The target is a DNA-binding MarR family transcriptional regulator from Actinomycetes, with this sequence: MSHPRHELDQVVHSPVRFSIMAALSPLDRAEFRMLRDTVEVSDSALSQHLTTLEQADYIIVTKAQKGRRTTTWVSLTPTGREAFRHHLQTLNRIAQQPAAGDAE

Our starting antibody Fv, numbered sequentially along each chain, is: VH: QVQLVQSGAEVKKPGASVKVSCKGSGYIFLFSGIHWVRQAPGQRLEWIGEIIAIIGLTKYNQKFKGRVTLTVDISASTAYMELSSLRSEDTAVYYCARRDIYDPYFTNIWGQGTLVTVSS VL: DVVMTQSPLSLPVTPGEPASISCRSSQSLLHSDGKNWLNWYLQKPGQSPQLLIYGASNRASGVPDRFSGSGSGTDFTLKISRVEAEDVGVYYCMQQVQLPLTFGQGTKVEIK

This is the structural model for those sequences.
């Protein structure tokens, strides 16, 4: 692994998916509507990104019934939390790379 | 050691706005969630919102949505909280607190607090 | 909103004695894997709050092992095995399960 960019997770390295995971990171769970409003995307766009994250095993989507209303909740899995943390570490290593003329 | 240094105390009239700054450290600041929490005299701590510095992502307590704006200036390593349409009940000490974005739980570095007094 | 309720609200203690603070949430944290997103903070006189316990039972870095947290679901406890003079201040629980993040009323611990 010669350069840190080769460790970037393509599932996480999407502006929207990175924002979804960042929003979930300090929480046990979040409602679909909260995520949609936070990351400022349409219902259909959010659903597509959540499907991608779910297929990677980075989130769990849970439906909860309250009376006649169904609420969709999203949580990071342990695998998803580690993937997000590793992605952040990789971004940090890339950001701290010395400029070519300043290498020690 | 990461430190958060907040702007000084402010006295405002009802209806005015206040903007509190919270200055942190370079790349450590970039990988931070900056929470804002207030404490009115004799009252419990109240969460206002969070901004995640690297992407500018904001989360607000609905109680304050429409009156509060969280922003960040990455180049200055500074977060800002602006509260508009001030009322006397907004008199409080306002804290910023850093969460390391790598650690979901840790709001372990707090600014010194900024007293905002709203009086007619 | 998830309402956090602490008891007692005032706790006078004698140094060297144990202390116990209760925190109850208004909502069950029904979760398949049961992770507890509850934190404890101490605000010493004239200071900003500081994190003591995260995830109900994990001590934050630098926190003495006389502090311990326990509980699950809606009922949580912070224990101090032997209170020292430096432990005085107001203790807050906070839930990090869902937005908005909410704190308990606080428990003021002071020396008798």
């Amino acid at each position: 692994m010669s350069h840190p960019r080769h460790e970037l997770d393509q599932v996480v390295h999407s502006p929207v998916r990175f924002s979804i995971m960042a929003a979930l990171s300090p929480l046990d769970r979040a409602e679909f509507r909260m995520l949609r409003d936070t990351v400022e995307v349409s219902d259909s766009a959010l659903s597509q990104h959540l499907t991608t994250l779910e297929q990677a095993d980075y989130i769990i989507v849970t439906k909860a019934q309250k009376g006649r209303r169904t609420t969709t909740w999203v949580s990071l899995t342990p695998t998803g939390r580690e993937a997000f943390r590793h992605h952040l570490q990789t971004l940090n290593r890339i950001a701290q790379q010395p400029a070519a003329g300043d290498a020690e | 050691q990461v430190q958060l240094v907040q702007s000084g105390a402010e006295v405002k009239k009802p209806g005015a706005s206040v903007k509190v700054s919270c200055k942190g450290s370079g790349y450590i600041f970039l990988f931070s969630g900056i929470h804002w929490v207030r404490q009115a005299p004799g009252q419990r701590l109240e969460w206002i919102g969070e901004i995640i510095a690297i992407i500018g992502l904001t989360k607000y307590n609905q109680k304050f949505k429409g009156r509060v704006t969280l922003t960040v200036d990455i180049s200055a390593s500074t977060a800002y909280m602006e509260l508009s349409s001030l009322r006397s009940e907004d008199t409080a000490v306002y804290y910023c607190a850093r969460r390391d974005i790598y650690d979901p739980y840790f709001t372990n570095i707090w600014g010194q607090g900024t007293l905002v007094t709203v009086s007619s | 909103d998830v309402v956090m309720t602490q008891s007692p609200l005032s706790l006078p203690v004698t140094p060297g004695e144990p202390a116990s603070i209760s925190c109850r949430s208004s909502q069950s944290l029904l979760h398949s894997d049961g992770k507890n997103w509850l934190n404890w903070y101490l605000q010493k006189p004239g200071q900003s709050p500081q994190l003591l316990i995260y995830g109900a039972s994990n001590r934050a870095s630098g926190v003495p092992d006389r502090f311990s947290g326990s509980g699950s679901g809606t009922d949580f406890t912070l224990k101090i095995s032997r209170v020292e003079a430096e432990d005085v201040g107001v203790y807050y629980c906070m839930q990090q399960v869902q937005l908005p993040l909410t704190f308990g009323q606080g428990t003021k611990v002071e020396i008798k």

All the structures and outcomes here are predictions, with no binding measurements behind them.

We begin with light Q96Y. The glutamine rests against target P26 and hydrogen-bonds to its backbone, while its own backbone bonds with that of target D28. Predicted affinity is far lower with tyrosine, so we keep the starting design. No reliable bound structure emerges, but the ring is probably too bulky to sit where glutamine makes its hydrogen bond.

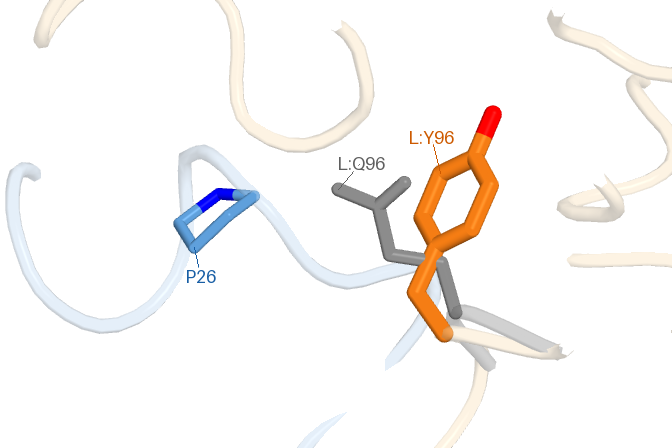
Light Q96Y is laid onto the earlier design's pose beside target P26, with the old side chain gray, the new one orange and the target blue. Here and below, any dashes link polar atoms that lie close in one sampled model; the text counts only contacts that most of the models share.

Next comes heavy T58K, at a threonine that only grazes target T38. This mutation is expected to help, and the variant becomes the best design so far. Lysine also just grazes T38, and heavy F31 loses its contact with target L91, so the contacts don't explain the gain.

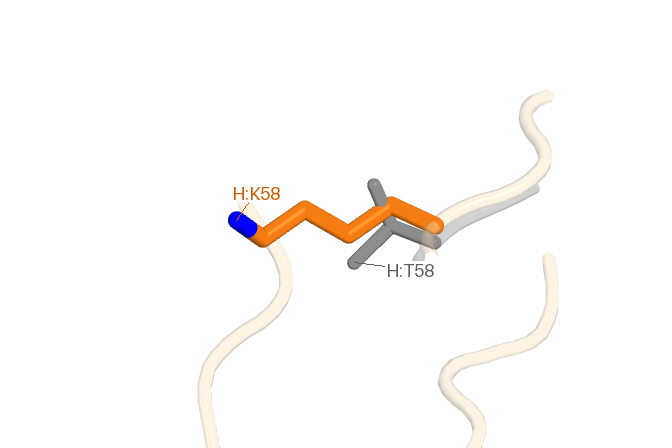
Heavy T58K is shown with no target residue close enough to draw.

With that lysine carried forward, consider heavy L57Y. The leucine lies against target S19, A22, A23 and T38. Tyrosine is predicted to weaken binding greatly, and the antibody can no longer be placed with confidence. These small helical residues likely form a snug seat that suits a branched, nonpolar side chain better than a rigid ring.

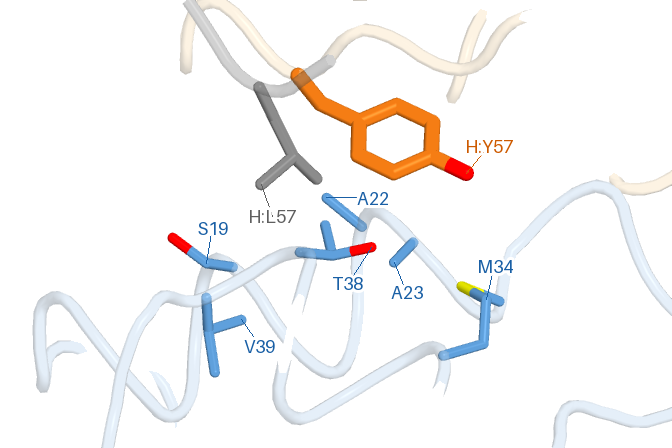
Heavy L57Y appears among target S19, A22, A23, M34, T38 and V39.

Heavy Y102V replaces a tyrosine that touches target L88 and Q89 and hydrogen-bonds to the L88 backbone. Predicted affinity is about the same, and we keep tyrosine. Valine contacts target R85 and L88, while heavy I54 picks up target F18 and heavy R99 gains a hydrogen bond to target S25. Those additions may offset the lost bond.

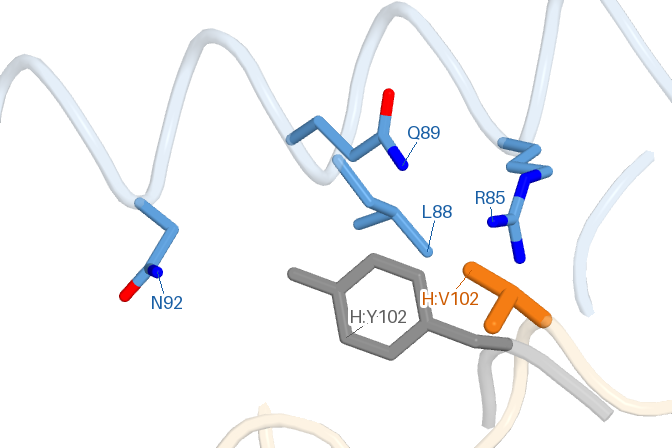
Heavy Y102V is shown with target R85, L88, Q89 and N92.

Now take light L101V, which shortens a leucine that only brushes target L27. The mutation is expected to hurt badly, and it gives no dependable model of the complex. So slight a contact doesn't account for that. Perhaps the leucine supports the neighbouring loops where the heavy and light chains meet.

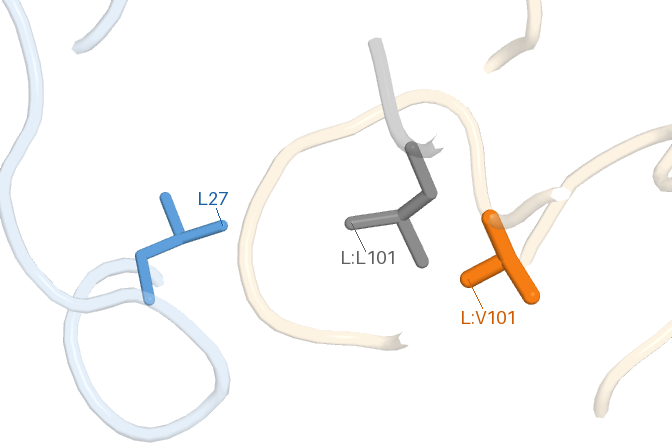
Light L101V appears beside target L27.

In the same loop, light L99F changes a leucine that sits against target L27 and M34. Predicted affinity is lower, so leucine stays. Phenylalanine keeps both contacts and adds target P26, while heavy I54 gains target F18 and heavy R99 bonds to target S25. However, hydrogen bonds disappear from heavy K59 to the target A23 backbone, and from light Q27 and Q98 to target R29. The larger ring may shift the interface, gaining packing at the expense of polar contacts.

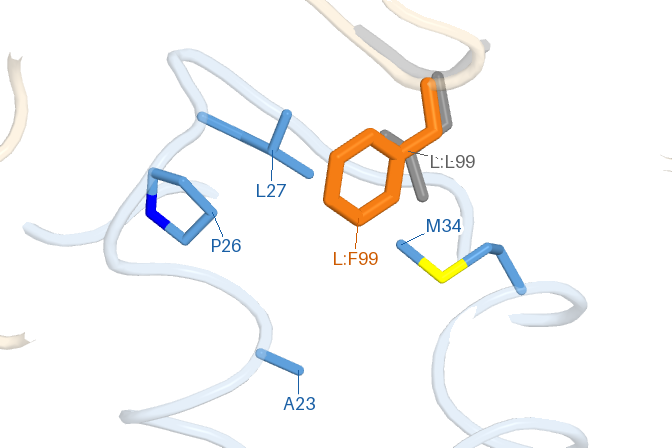
Light L99F is shown with target A23, P26, L27 and M34.

What about heavy Y27F? The tyrosine hydrogen-bonds to target N92, and the mutation removes its hydroxyl. Binding is predicted to stay much the same, so the best design so far stands. Phenylalanine makes no lasting target contact, while heavy I54 gains one with target F18. The lost bond is probably worth little, as often happens where water can substitute.

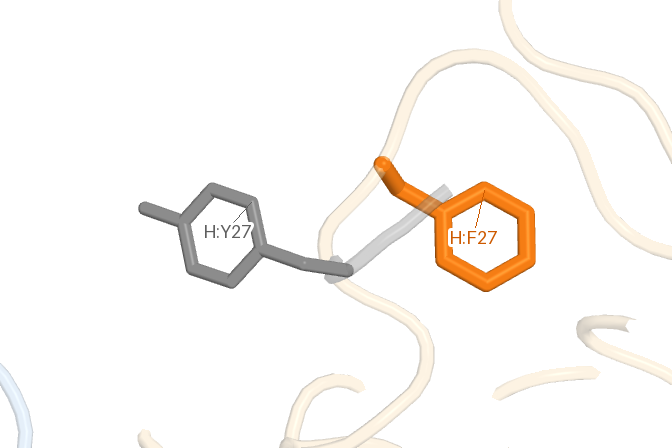
Heavy Y27F is shown with the old binder laid onto the new pose and no target residue near enough to draw.

Heavy L57W returns us to the leucine lying against target S19, A22, A23 and T38. Tryptophan is expected to hurt a great deal, and no convincing binding arrangement is found. As with tyrosine, the likely problem is shape: a large hydrophobic surface is of little use if it cannot fit.

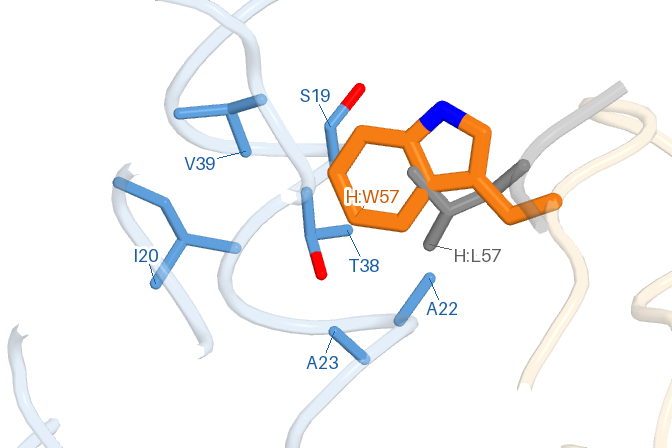
Heavy L57W appears among target S19, I20, A22, A23, T38 and V39.

We move to heavy I101Y, where isoleucine packs against F84 and L88 on a target helix. Predicted affinity falls sharply. The modelled complex is too uncertain to give new contacts, but this hydrophobic patch plausibly needs a compact, nonpolar partner, and tyrosine brings both extra length and a polar tip.

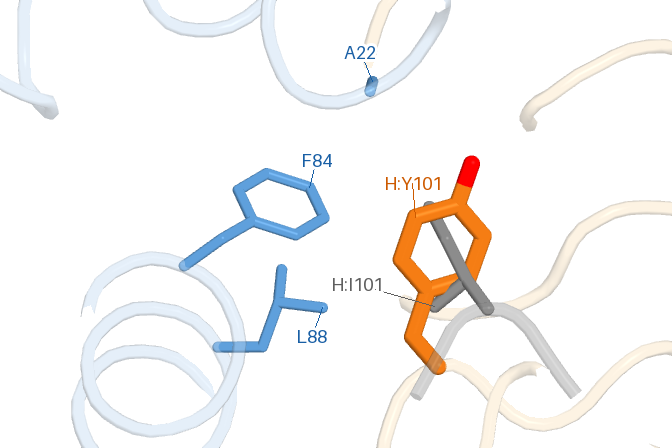
Heavy I101Y is shown with target A22, F84 and L88.

Light W37Y exchanges one aromatic residue for another, at a tryptophan covering target P26, L27 and R81. The mutation is predicted to weaken binding, and we set it aside. Tyrosine touches target L27 and D28 but lets go of P26 and R81. Its single ring probably cannot span the surface that tryptophan does.

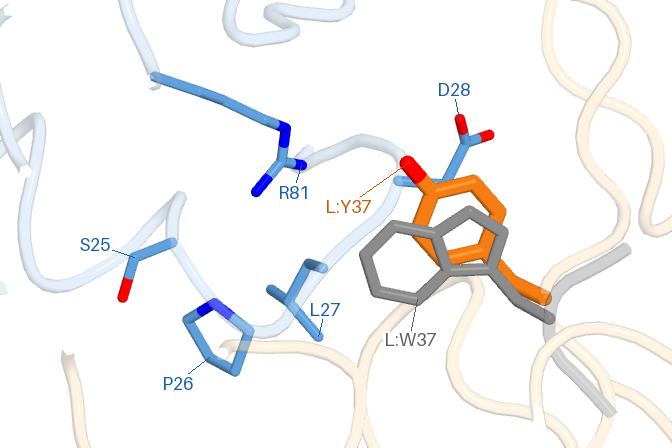
Light W37Y appears with target S25, P26, L27, D28 and R81.

In heavy R99S, the residue being replaced is an arginine leaning on target P26. Predicted affinity is much lower, and the antibody's position becomes uncertain. Arginine offers a long stem for packing as well as a charge. Serine gives up both, so either loss could be responsible.

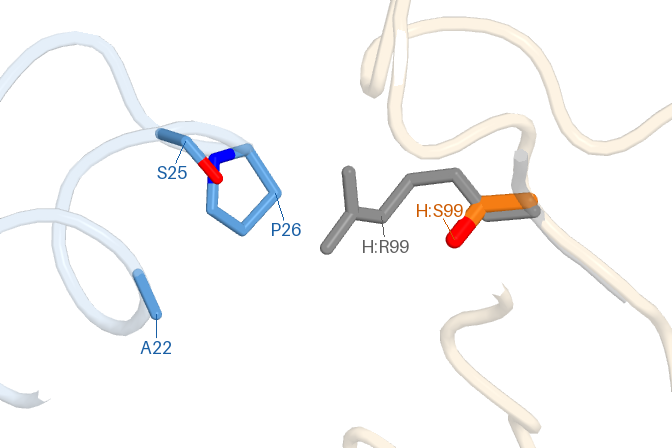
Heavy R99S is shown with target A22, S25 and P26.

Heavy I101D revisits the isoleucine against target F84 and L88. Aspartate is expected to hurt severely, and no trustworthy complex results. Burying a charge against hydrophobic residues is generally costly. Together with the tyrosine variant, this suggests that the position needs both nonpolar character and a close fit.

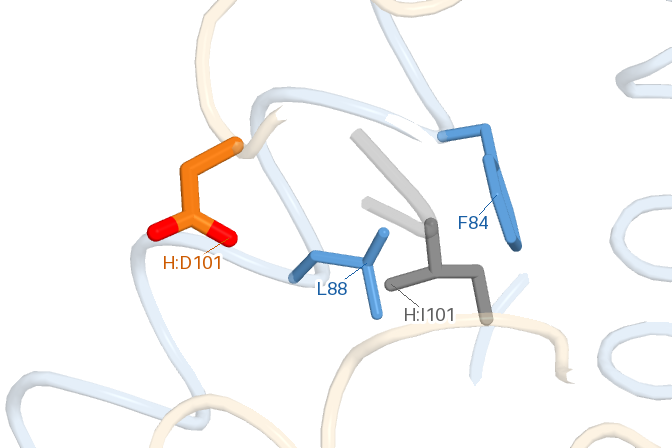
Heavy I101D is laid onto the earlier design's pose beside target F84 and L88.

Light H31G removes a histidine side chain that touches target D28 and hydrogen-bonds to it. This is predicted to strengthen binding greatly, and the variant, still carrying heavy T58K, becomes the best design so far. Glycine itself hardly reaches D28, but neighbouring light S32 now hydrogen-bonds to it. Glycine's small size and flexibility may let the loop settle into a better position. Light D33 also comes close to target D28, a meeting of like charges that is apparently outweighed.

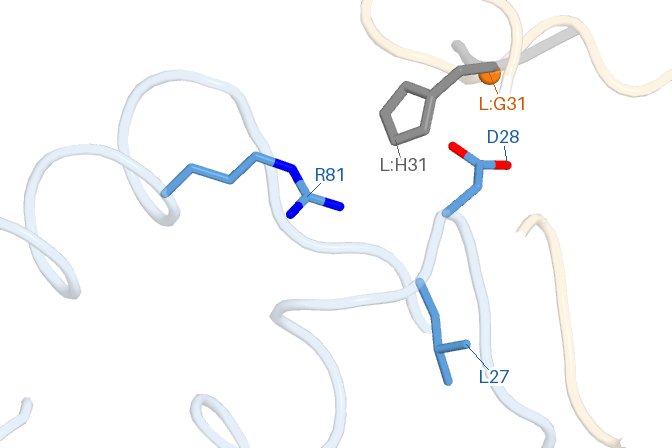
Light H31G appears with target L27, D28 and R81.

On that background we try heavy L57H, where leucine now contacts target S19, A22, A23, T38 and V39. Predicted affinity is far lower, so we retain leucine. Histidine hydrogen-bonds to target S19 and the T38 backbone and still touches T38 and V39. Yet the packing against both alanines is gone, and heavy Y102 loses target R85. New hydrogen bonds seem a poor trade for leucine's nonpolar fit.

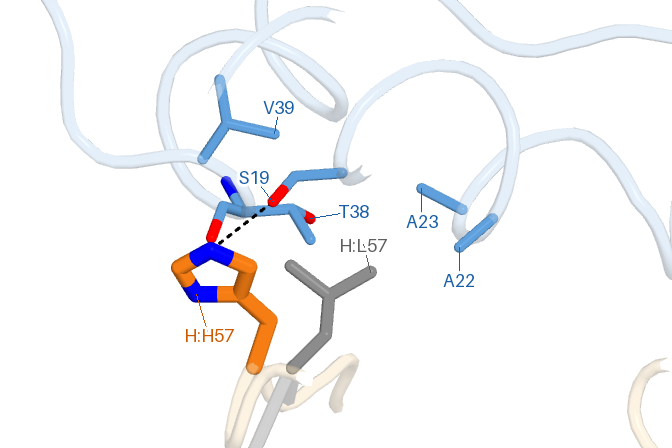
Heavy L57H is shown among target S19, A22, A23, T38 and V39.

Heavy F31I alters a phenylalanine resting on target L88 and N92. It is expected to make little difference, and we keep phenylalanine. Isoleucine has no consistent contact with the target, and heavy I55 loses target S19. That suggests these particular contacts contribute little.

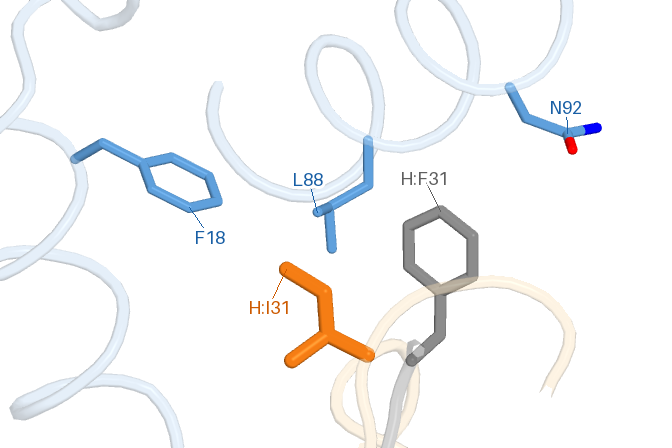
Heavy F31I appears with target F18, L88 and N92.

The best design overall therefore carries heavy T58K and light H31G. Its interface is modelled with confidence, and its predicted affinity is far higher than that of the starting design. Its sequence is: VH: QVQLVQSGAEVKKPGASVKVSCKGSGYIFLFSGIHWVRQAPGQRLEWIGEIIAIIGLKKYNQKFKGRVTLTVDISASTAYMELSSLRSEDTAVYYCARRDIYDPYFTNIWGQGTLVTVSS VL: DVVMTQSPLSLPVTPGEPASISCRSSQSLLGSDGKNWLNWYLQKPGQSPQLLIYGASNRASGVPDRFSGSGSGTDFTLKISRVEAEDVGVYYCMQQVQLPLTFGQGTKVEIK

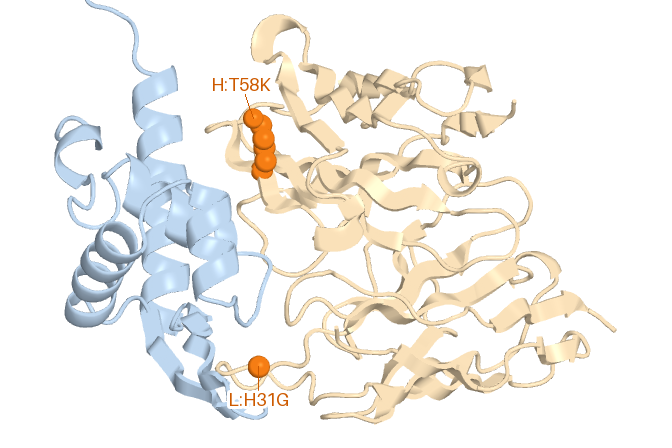
The whole final complex shows the target in pale blue and the binder in pale orange, with side chains that differ from the start as orange spheres.

So what does this target want from a binder? Along its helices, the predictions favor branched, nonpolar side chains: leucine at heavy 57 against target A22, A23 and T38, and isoleucine at heavy 101 against target L88.

Around the target loop from P26 to R29, they favor a mix of packing and hydrogen bonds. That means a long arginine at heavy 99, a broad tryptophan at light 37, a hydrogen-bonding glutamine at light 96 and leucine at light 99. Glycine is preferred at light 31, probably because it lets light S32 reach target D28. Lysine at heavy 58 and leucine at light 101 are also favored, for reasons their contacts don't reveal, while heavy 27, 31 and 102 each tolerate the one substitute tried.

The predictions argue against rings at heavy 57 and 101 or light 96 and 99, against a negative charge at heavy 101, and against shrinking heavy R99, light W37 or light L101. Above all, they favor preserving a close fit over adding contacts that disturb it.